Designing a Nanobody Against Ribonuclease VapC

A phenylalanine on a helix of ribonuclease VapC, from Actinomycetota, anchors our view of the site, with an arginine and an aspartate close by. The binder is a nanobody of 122 residues. Every structure and binding outcome here comes from computation, not measurement.

Target sequence, possibly one domain of the protein: MGAVALDASVLIGLLGAGDAHHSRAITELRARAAREDRLLLVASAYAEVLVGPMRRGHEGIVDGFVRDSRTEVVPVDAELARSAARLRARHRSLRLPDALVLACAHRHEAELLTFDDRLRRIARECRA

Starting nanobody: QVQLQESGGGLVQAGGSLRLSCAASGTTSGFYRAGWYRQAPGKEREFVATIFGQIFPRYADSVKGRFTISRDNAKNTVYLQMNSLKPEDTAVYYCAVASYYSWYGADYFDYWGQGTQVTVSS

Co-folded model of the target and the binder:
Amino acid sequence: MGAVALDASVLIGLLGAGDAHHSRAITELRARAAREDRLLLVASAYAEVLVGPMRRGHEGIVDGFVRDSRTEVVPVDAELARSAARLRARHRSLRLPDALVLACAHRHEAELLTFDDRLRRIARECRA
Amino acid sequence: QVQLQESGGGLVQAGGSLRLSCAASGTTSGFYRAGWYRQAPGKEREFVATIFGQIFPRYADSVKGRFTISRDNAKNTVYLQMNSLKPEDTAVYYCAVASYYSWYGADYFDYWGQGTQVTVSS
């Protein structure tokens, strides 16, 4: 049993039935759910996932996921923000929303689950 | 408009098994959450199980370990496998689904089936 930090790409894939990553999101999340891993979603990524559904009046699907999966929405406090800023400063290609996700993963010693190849590569570099 | 049709109910002896099915028709937009509820005579409708996507099932304590909810998105169908049935499980079982157009949180359902009777004898 461990912890997994989710980025927006995973949830967007899961929650969009026609999304290119829909089947992959199901497979990856089912594997972690079977291990009983804690699921973490930093508040900035939660906001990012909500935008599309809110434009369509469908935001209840995001909150349904959070409740049914028991995902923890992690607040962005000053300490997490500072960690994200440090990561961004050291990795110019790392955009701040991604840096917040990675900082959340680091704070909780969590696996990063993402469908963004660049973010995954940076995450591996930061662990080494 | 979505229509839900339950099937698979009936009479069964205690200790037996039944599998309920709920076929959804009338839309191609699908649903992100499905559930089963039941109502015994003289009692309020109670939660039995829900499933988010094909991943996160939830169960009432009274059925946990005996009942399994699942769904087949290709058939637009939700199932409830009921094992080790007890007389206390006797009720009308209703399926429900939440569409992508929901305004509410986790326990809201847009559409409900007409119900199927399950009777468990001693």

Numbering runs sequentially along each chain, not by an antibody scheme. That phenylalanine is the target's F65, and the nanobody's F52 and F56, in its CDR2 loop, both rest against it. All mutations are in the nanobody. Each candidate is built from and compared with the working design, the best so far, which begins as the starting nanobody.

Candidate 1. Does R33→H with I55→L bind more tightly than the working design? Prediction: No, binding is far weaker. R33 in CDR1 only grazes the target's G64 and D68, while I55 in CDR2 lies against its I26, L29 and R30. The candidate has no reliable pose. Leucine is as hydrophobic as isoleucine but branches differently, which may matter, though either mutation could be responsible.

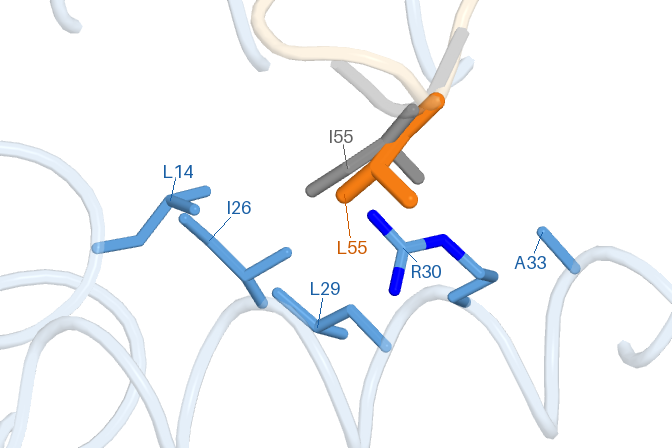
I55→L near the target's I26, L29 and R30, with the old side chain gray, the new one orange and target residues blue. The close-ups each come from a single predicted structure, whose polar contacts are dashed; the text goes by what most predictions agree on, which may be fewer bonds.

Candidate 2. Is F52→L with Q54→Y a stronger binder or a weaker one? Prediction: A much weaker one. F52 covers the target's L15, G64, F65 and D68, and Q54 makes a backbone hydrogen bond to the target's R30. No dependable pose emerges. Leucine may be too small to replace the ring, or tyrosine too bulky at 54.

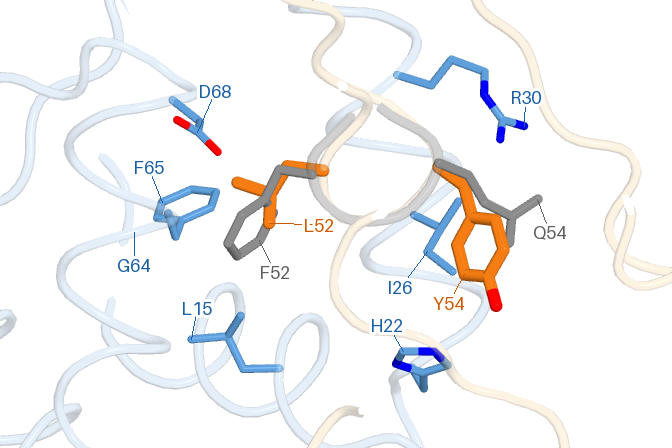
F52→L and Q54→Y near the target's L15, R30, F65 and D68.

Candidate 3. Would you expect F56→P with S102→G to help the nanobody engage? Prediction: No, they should hinder it severely. F56 nestles among the target's A33, L39, F65 and S69, whereas S102 in CDR3 merely brushes its G57 and H58. The pose becomes uncertain, plausibly because proline removes a large ring and constrains the backbone.

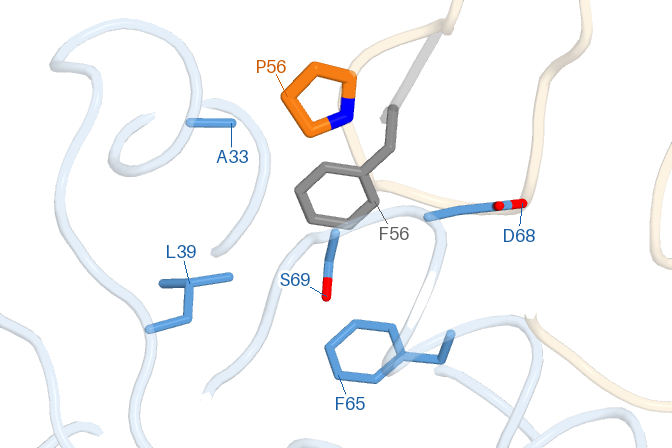
F56→P, overlaid on the earlier pose, near the target's A33, L39 and F65.

Candidate 4. Do Y32→E, R58→G and Y104→L tighten binding? Prediction: No, it is far weaker. Y32 in CDR1 leans on the target's I61, R58 in CDR2 forms a salt bridge with its D68, and Y104 in CDR3 skims its G60. The candidate cannot be placed reliably. Losing the bridge and putting charge beside a hydrophobic residue are both possible causes.

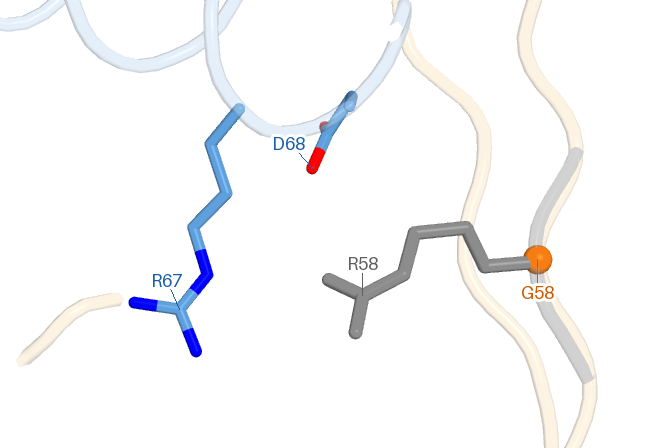
R58→G, overlaid on the earlier pose, near the target's R67 and D68.

Candidate 5. Is S29→E with F52→Y stronger or weaker? Prediction: Stronger. Y52 keeps the old ring's contacts and adds a hydrogen bond to the backbone of the target's I61, probably through its hydroxyl. E29 in CDR1 just reaches the target's A17, where serine had no steady contact. Meanwhile the nanobody's Y100 leaves the target's I61 for L15 and H22, hydrogen bonding to the latter. The mutations' shares cannot be separated, and both enter the working design.

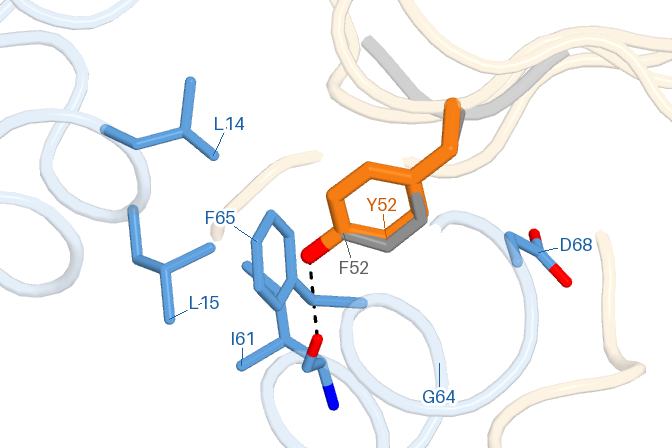
F52→Y near the target's L15, I61, G64, F65 and D68.

Candidate 6. Should S102→D with A106→E help engagement? Prediction: No, they should hinder it greatly. In CDR3, S102 grazes the target's H58 and A106 sits against its G60. No trustworthy pose remains. Glutamate may not fit where alanine lies so near the helix, and acids are costly to shield from water.

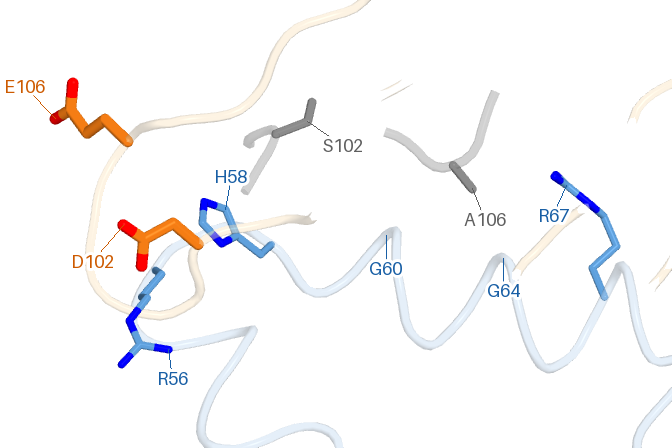
A106→E and S102→D, overlaid on the earlier pose, near the target's H58, G60 and R67.

Candidate 7. Does Y32→D with Y100→N bind more tightly? Prediction: No, far more weakly. One tyrosine covers the target's I61, the other its L15, A17 and H22. The pose is again unreliable, perhaps because short polar side chains cannot cover this largely hydrophobic surface.

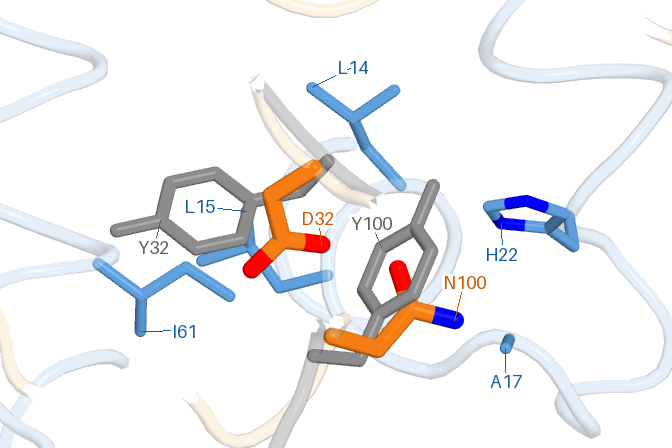
Y100→N and Y32→D, overlaid on the earlier pose, near the target's L15, H22 and I61.

Candidate 8. Which describes I55→S with Y101→R, stronger or weaker? Prediction: Much weaker. I55 packs against the target's I26, L29 and R30, while Y101 in CDR3 bonds to the target's H58 through backbone, which arginine could also offer. With no convincing pose to inspect, the loss of isoleucine's hydrophobic bulk is only the likelier suspect.

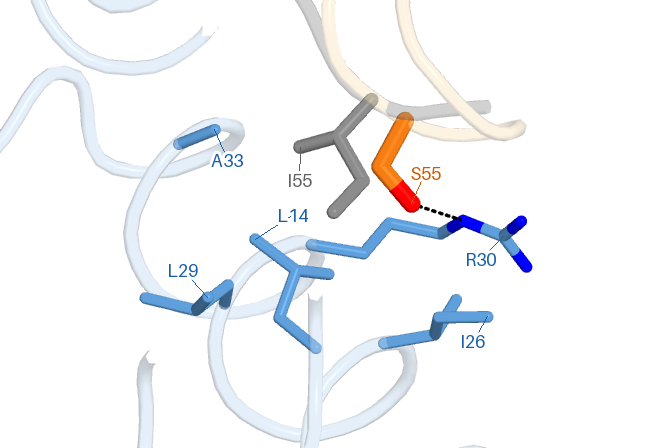
I55→S near the target's I26, L29 and R30.

Candidate 9. Would you expect Y32→F to help? Prediction: No, it should hinder engagement. Phenylalanine keeps the contact with the target's I61 and even adds L15, so the contacts do not explain the decline. Because the mutation stands alone, we can infer that the hydroxyl is useful.

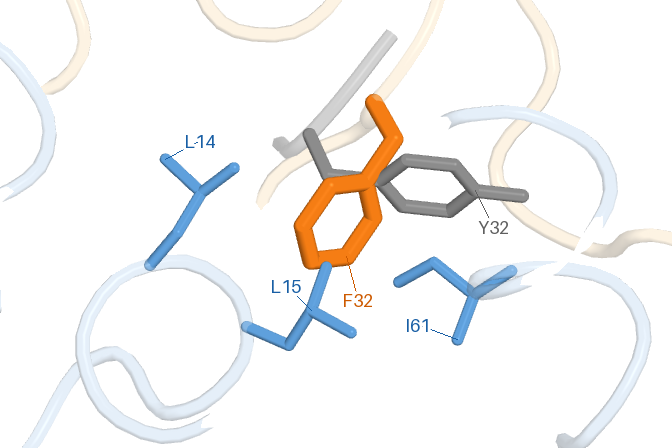
Y32→F near the target's L14, L15 and I61.

Candidate 10. Do F56→K, Y100→V and W103→Y give tighter binding? Prediction: No, binding is far weaker. F56 lies against the target's L39 and F65, Y100 spans its L15, A17 and H22, and W103 in CDR3 lightly touches its R56, G57 and H58. The candidate finds no settled pose. Lysine seems ill suited to hydrophobic neighbors, and valine has much less reach than tyrosine.

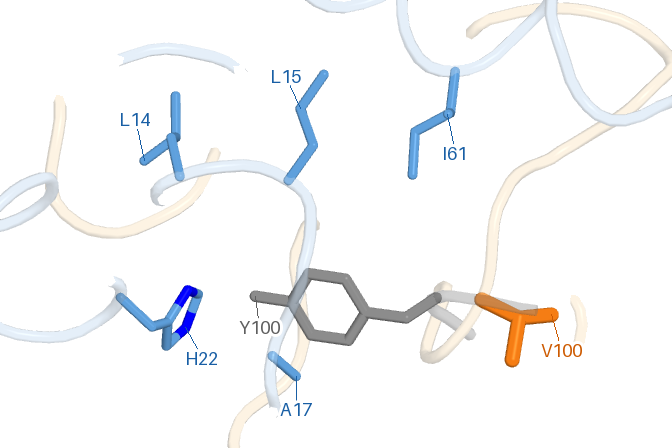
Y100→V near the target's L15, A17 and H22.

Candidate 11. Does Y104→G make a stronger binder or a weaker one? Prediction: A stronger one. The tyrosine has no steady target contact, and glycine only grazes the target's G60, so contacts explain little. Glycine may let CDR3 bend more comfortably. The working design takes this mutation.

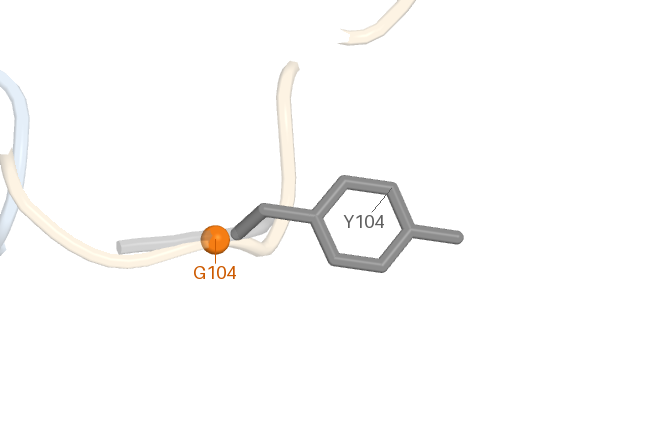
Y104→G, with no target residue near enough to draw.

Candidate 12. Should F56→Y, Y100→F and D107→T aid engagement? Prediction: No, they should hinder it severely. The mutations add a hydroxyl beside the target's L39 and F65, remove the one that likely bonds to its H22, and take away the CDR3 acid paired with its R67. No reliable pose results, and any of the three could be the cause.

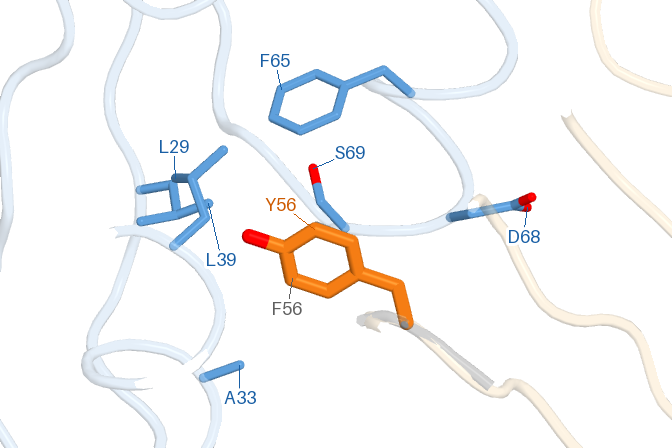
F56→Y near the target's A33, L39, F65 and S69.

Candidate 13. Does the nanobody bind more tightly with G53→L, Y101→R and A106→P? Prediction: Yes, it does. In CDR2, G53 merely skims the target's I26, but leucine packs against its L14, a natural hydrophobic partner. R101 makes a backbone hydrogen bond to the target's H58, which tyrosine was only brushing. At 106, a backbone bond to the target's R67 gives way to proline packing against its D63. All three carry forward, with shared credit. Arginine's acceptance here strengthens the suspicion of I55→S in candidate 8.

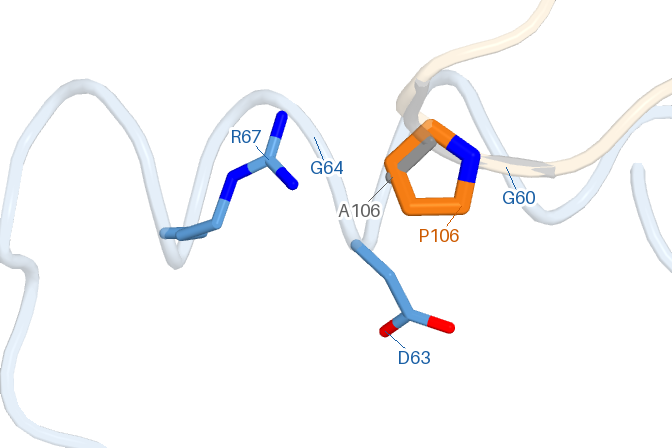
A106→P near the target's G60, D63 and R67.

Candidate 14. Is R58→K with W103→V stronger or weaker? Prediction: Stronger. Lysine preserves the salt bridge to the target's D68 and, like arginine, sits near the target's positive R67. Valine touches the target's R56, G57 and H58 more lightly than tryptophan does, while the nanobody's P106 gains contact with the target's G60. Less bulk may let CDR3 settle, though neither mutation is tested alone. Both join the working design.

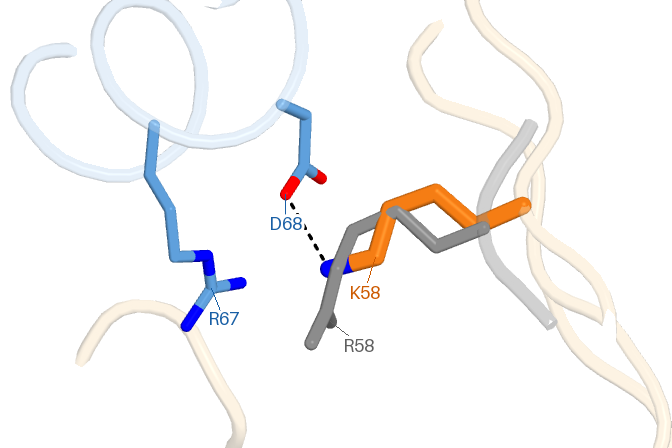
R58→K near the target's R67 and D68.

Candidate 15. Would you expect R101→K with G105→E to help? Prediction: No, they should hinder engagement. Lysine loses arginine's packing and backbone bond with the target's H58. Residue 105 in CDR3 goes from grazing the target's G60 to grazing its R67, without forming a salt bridge. Other contacts shift: the nanobody's Y32 gains a bond to the backbone of the target's L15, while Y100 loses its packing there. The losses apparently outweigh the gains.

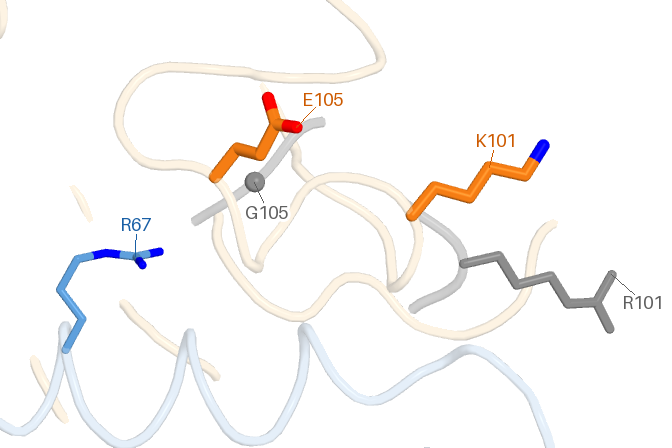
R101→K and G105→E near the target's R67, with the old binder overlaid on the new pose.

Candidate 16. Does Y100→T with S102→G bind more tightly? Prediction: No, binding is weaker. Y100 now touches the target's L15, A17, H22 and I61, and threonine keeps only I61. Glycine gives up serine's faint contacts with the target's G57 and H58, and the nanobody's P106 shifts from the target's G60 to R67. The missing ring seems the larger cost.

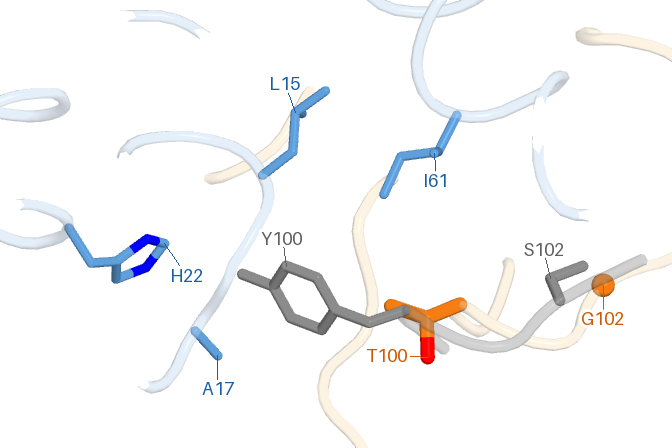
Y100→T and S102→G near the target's L15, A17, H22 and I61.

Candidate 17. Do E29→N, Y52→E and G105→Q make a stronger binder or a weaker one? Prediction: A far weaker one. E29 and G105 only skim the target, but Y52 covers its L15, G64, F65 and D68 and bonds to its I61 backbone. The pose becomes unreliable, plausibly because glutamate removes the ring and brings negative charge near the target's D68.

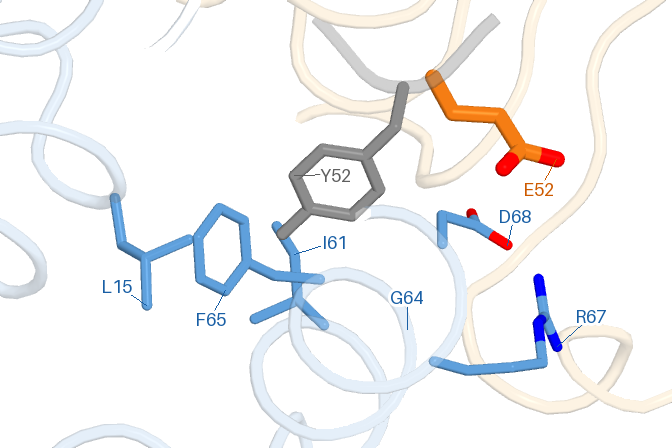
Y52→E near the target's L15, I61, F65 and D68.

The best design overall is candidate 14, carrying S29→E, F52→Y, G53→L, R58→K, Y101→R, W103→V, Y104→G and A106→P. It is predicted to bind far better than the starting nanobody, with a confidently modelled interface.

Final nanobody: QVQLQESGGGLVQAGGSLRLSCAASGTTEGFYRAGWYRQAPGKEREFVATIYLQIFPKYADSVKGRFTISRDNAKNTVYLQMNSLKPEDTAVYYCAVASYRSVGGPDYFDYWGQGTQVTVSS

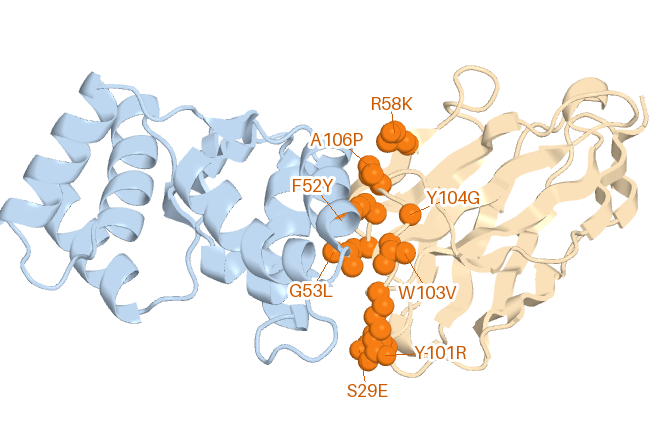
The final complex, with the target pale blue, the nanobody pale orange and side chains that differ from the start as orange spheres.

What does this target want? The predictions favor a hydrophobic CDR2 face: tyrosine at 52 and phenylalanine at 56 against the target's F65, leucine at 53 against its L14, and isoleucine at 55 against its I26 and L29. They also favor tyrosines at 32 and 100 over the target's I61 and its L15, A17 and H22.

At the edges, the favored design pairs the nanobody's R33 and K58 with the target's D68, and its D107 with the target's R67. Backbone bonds link Q54 to the target's R30 and R101 to its H58. The tip of CDR3 appears to suit compact residues, with valine at 103, glycine at 104 and proline at 106.

The predictions argue against small or charged replacements at 32, 52, 55, 56 and 100, and against dropping the hydroxyl at 32. Most of these lessons come from combined mutations, so they are inferences; only Y32→F and Y104→G are isolated.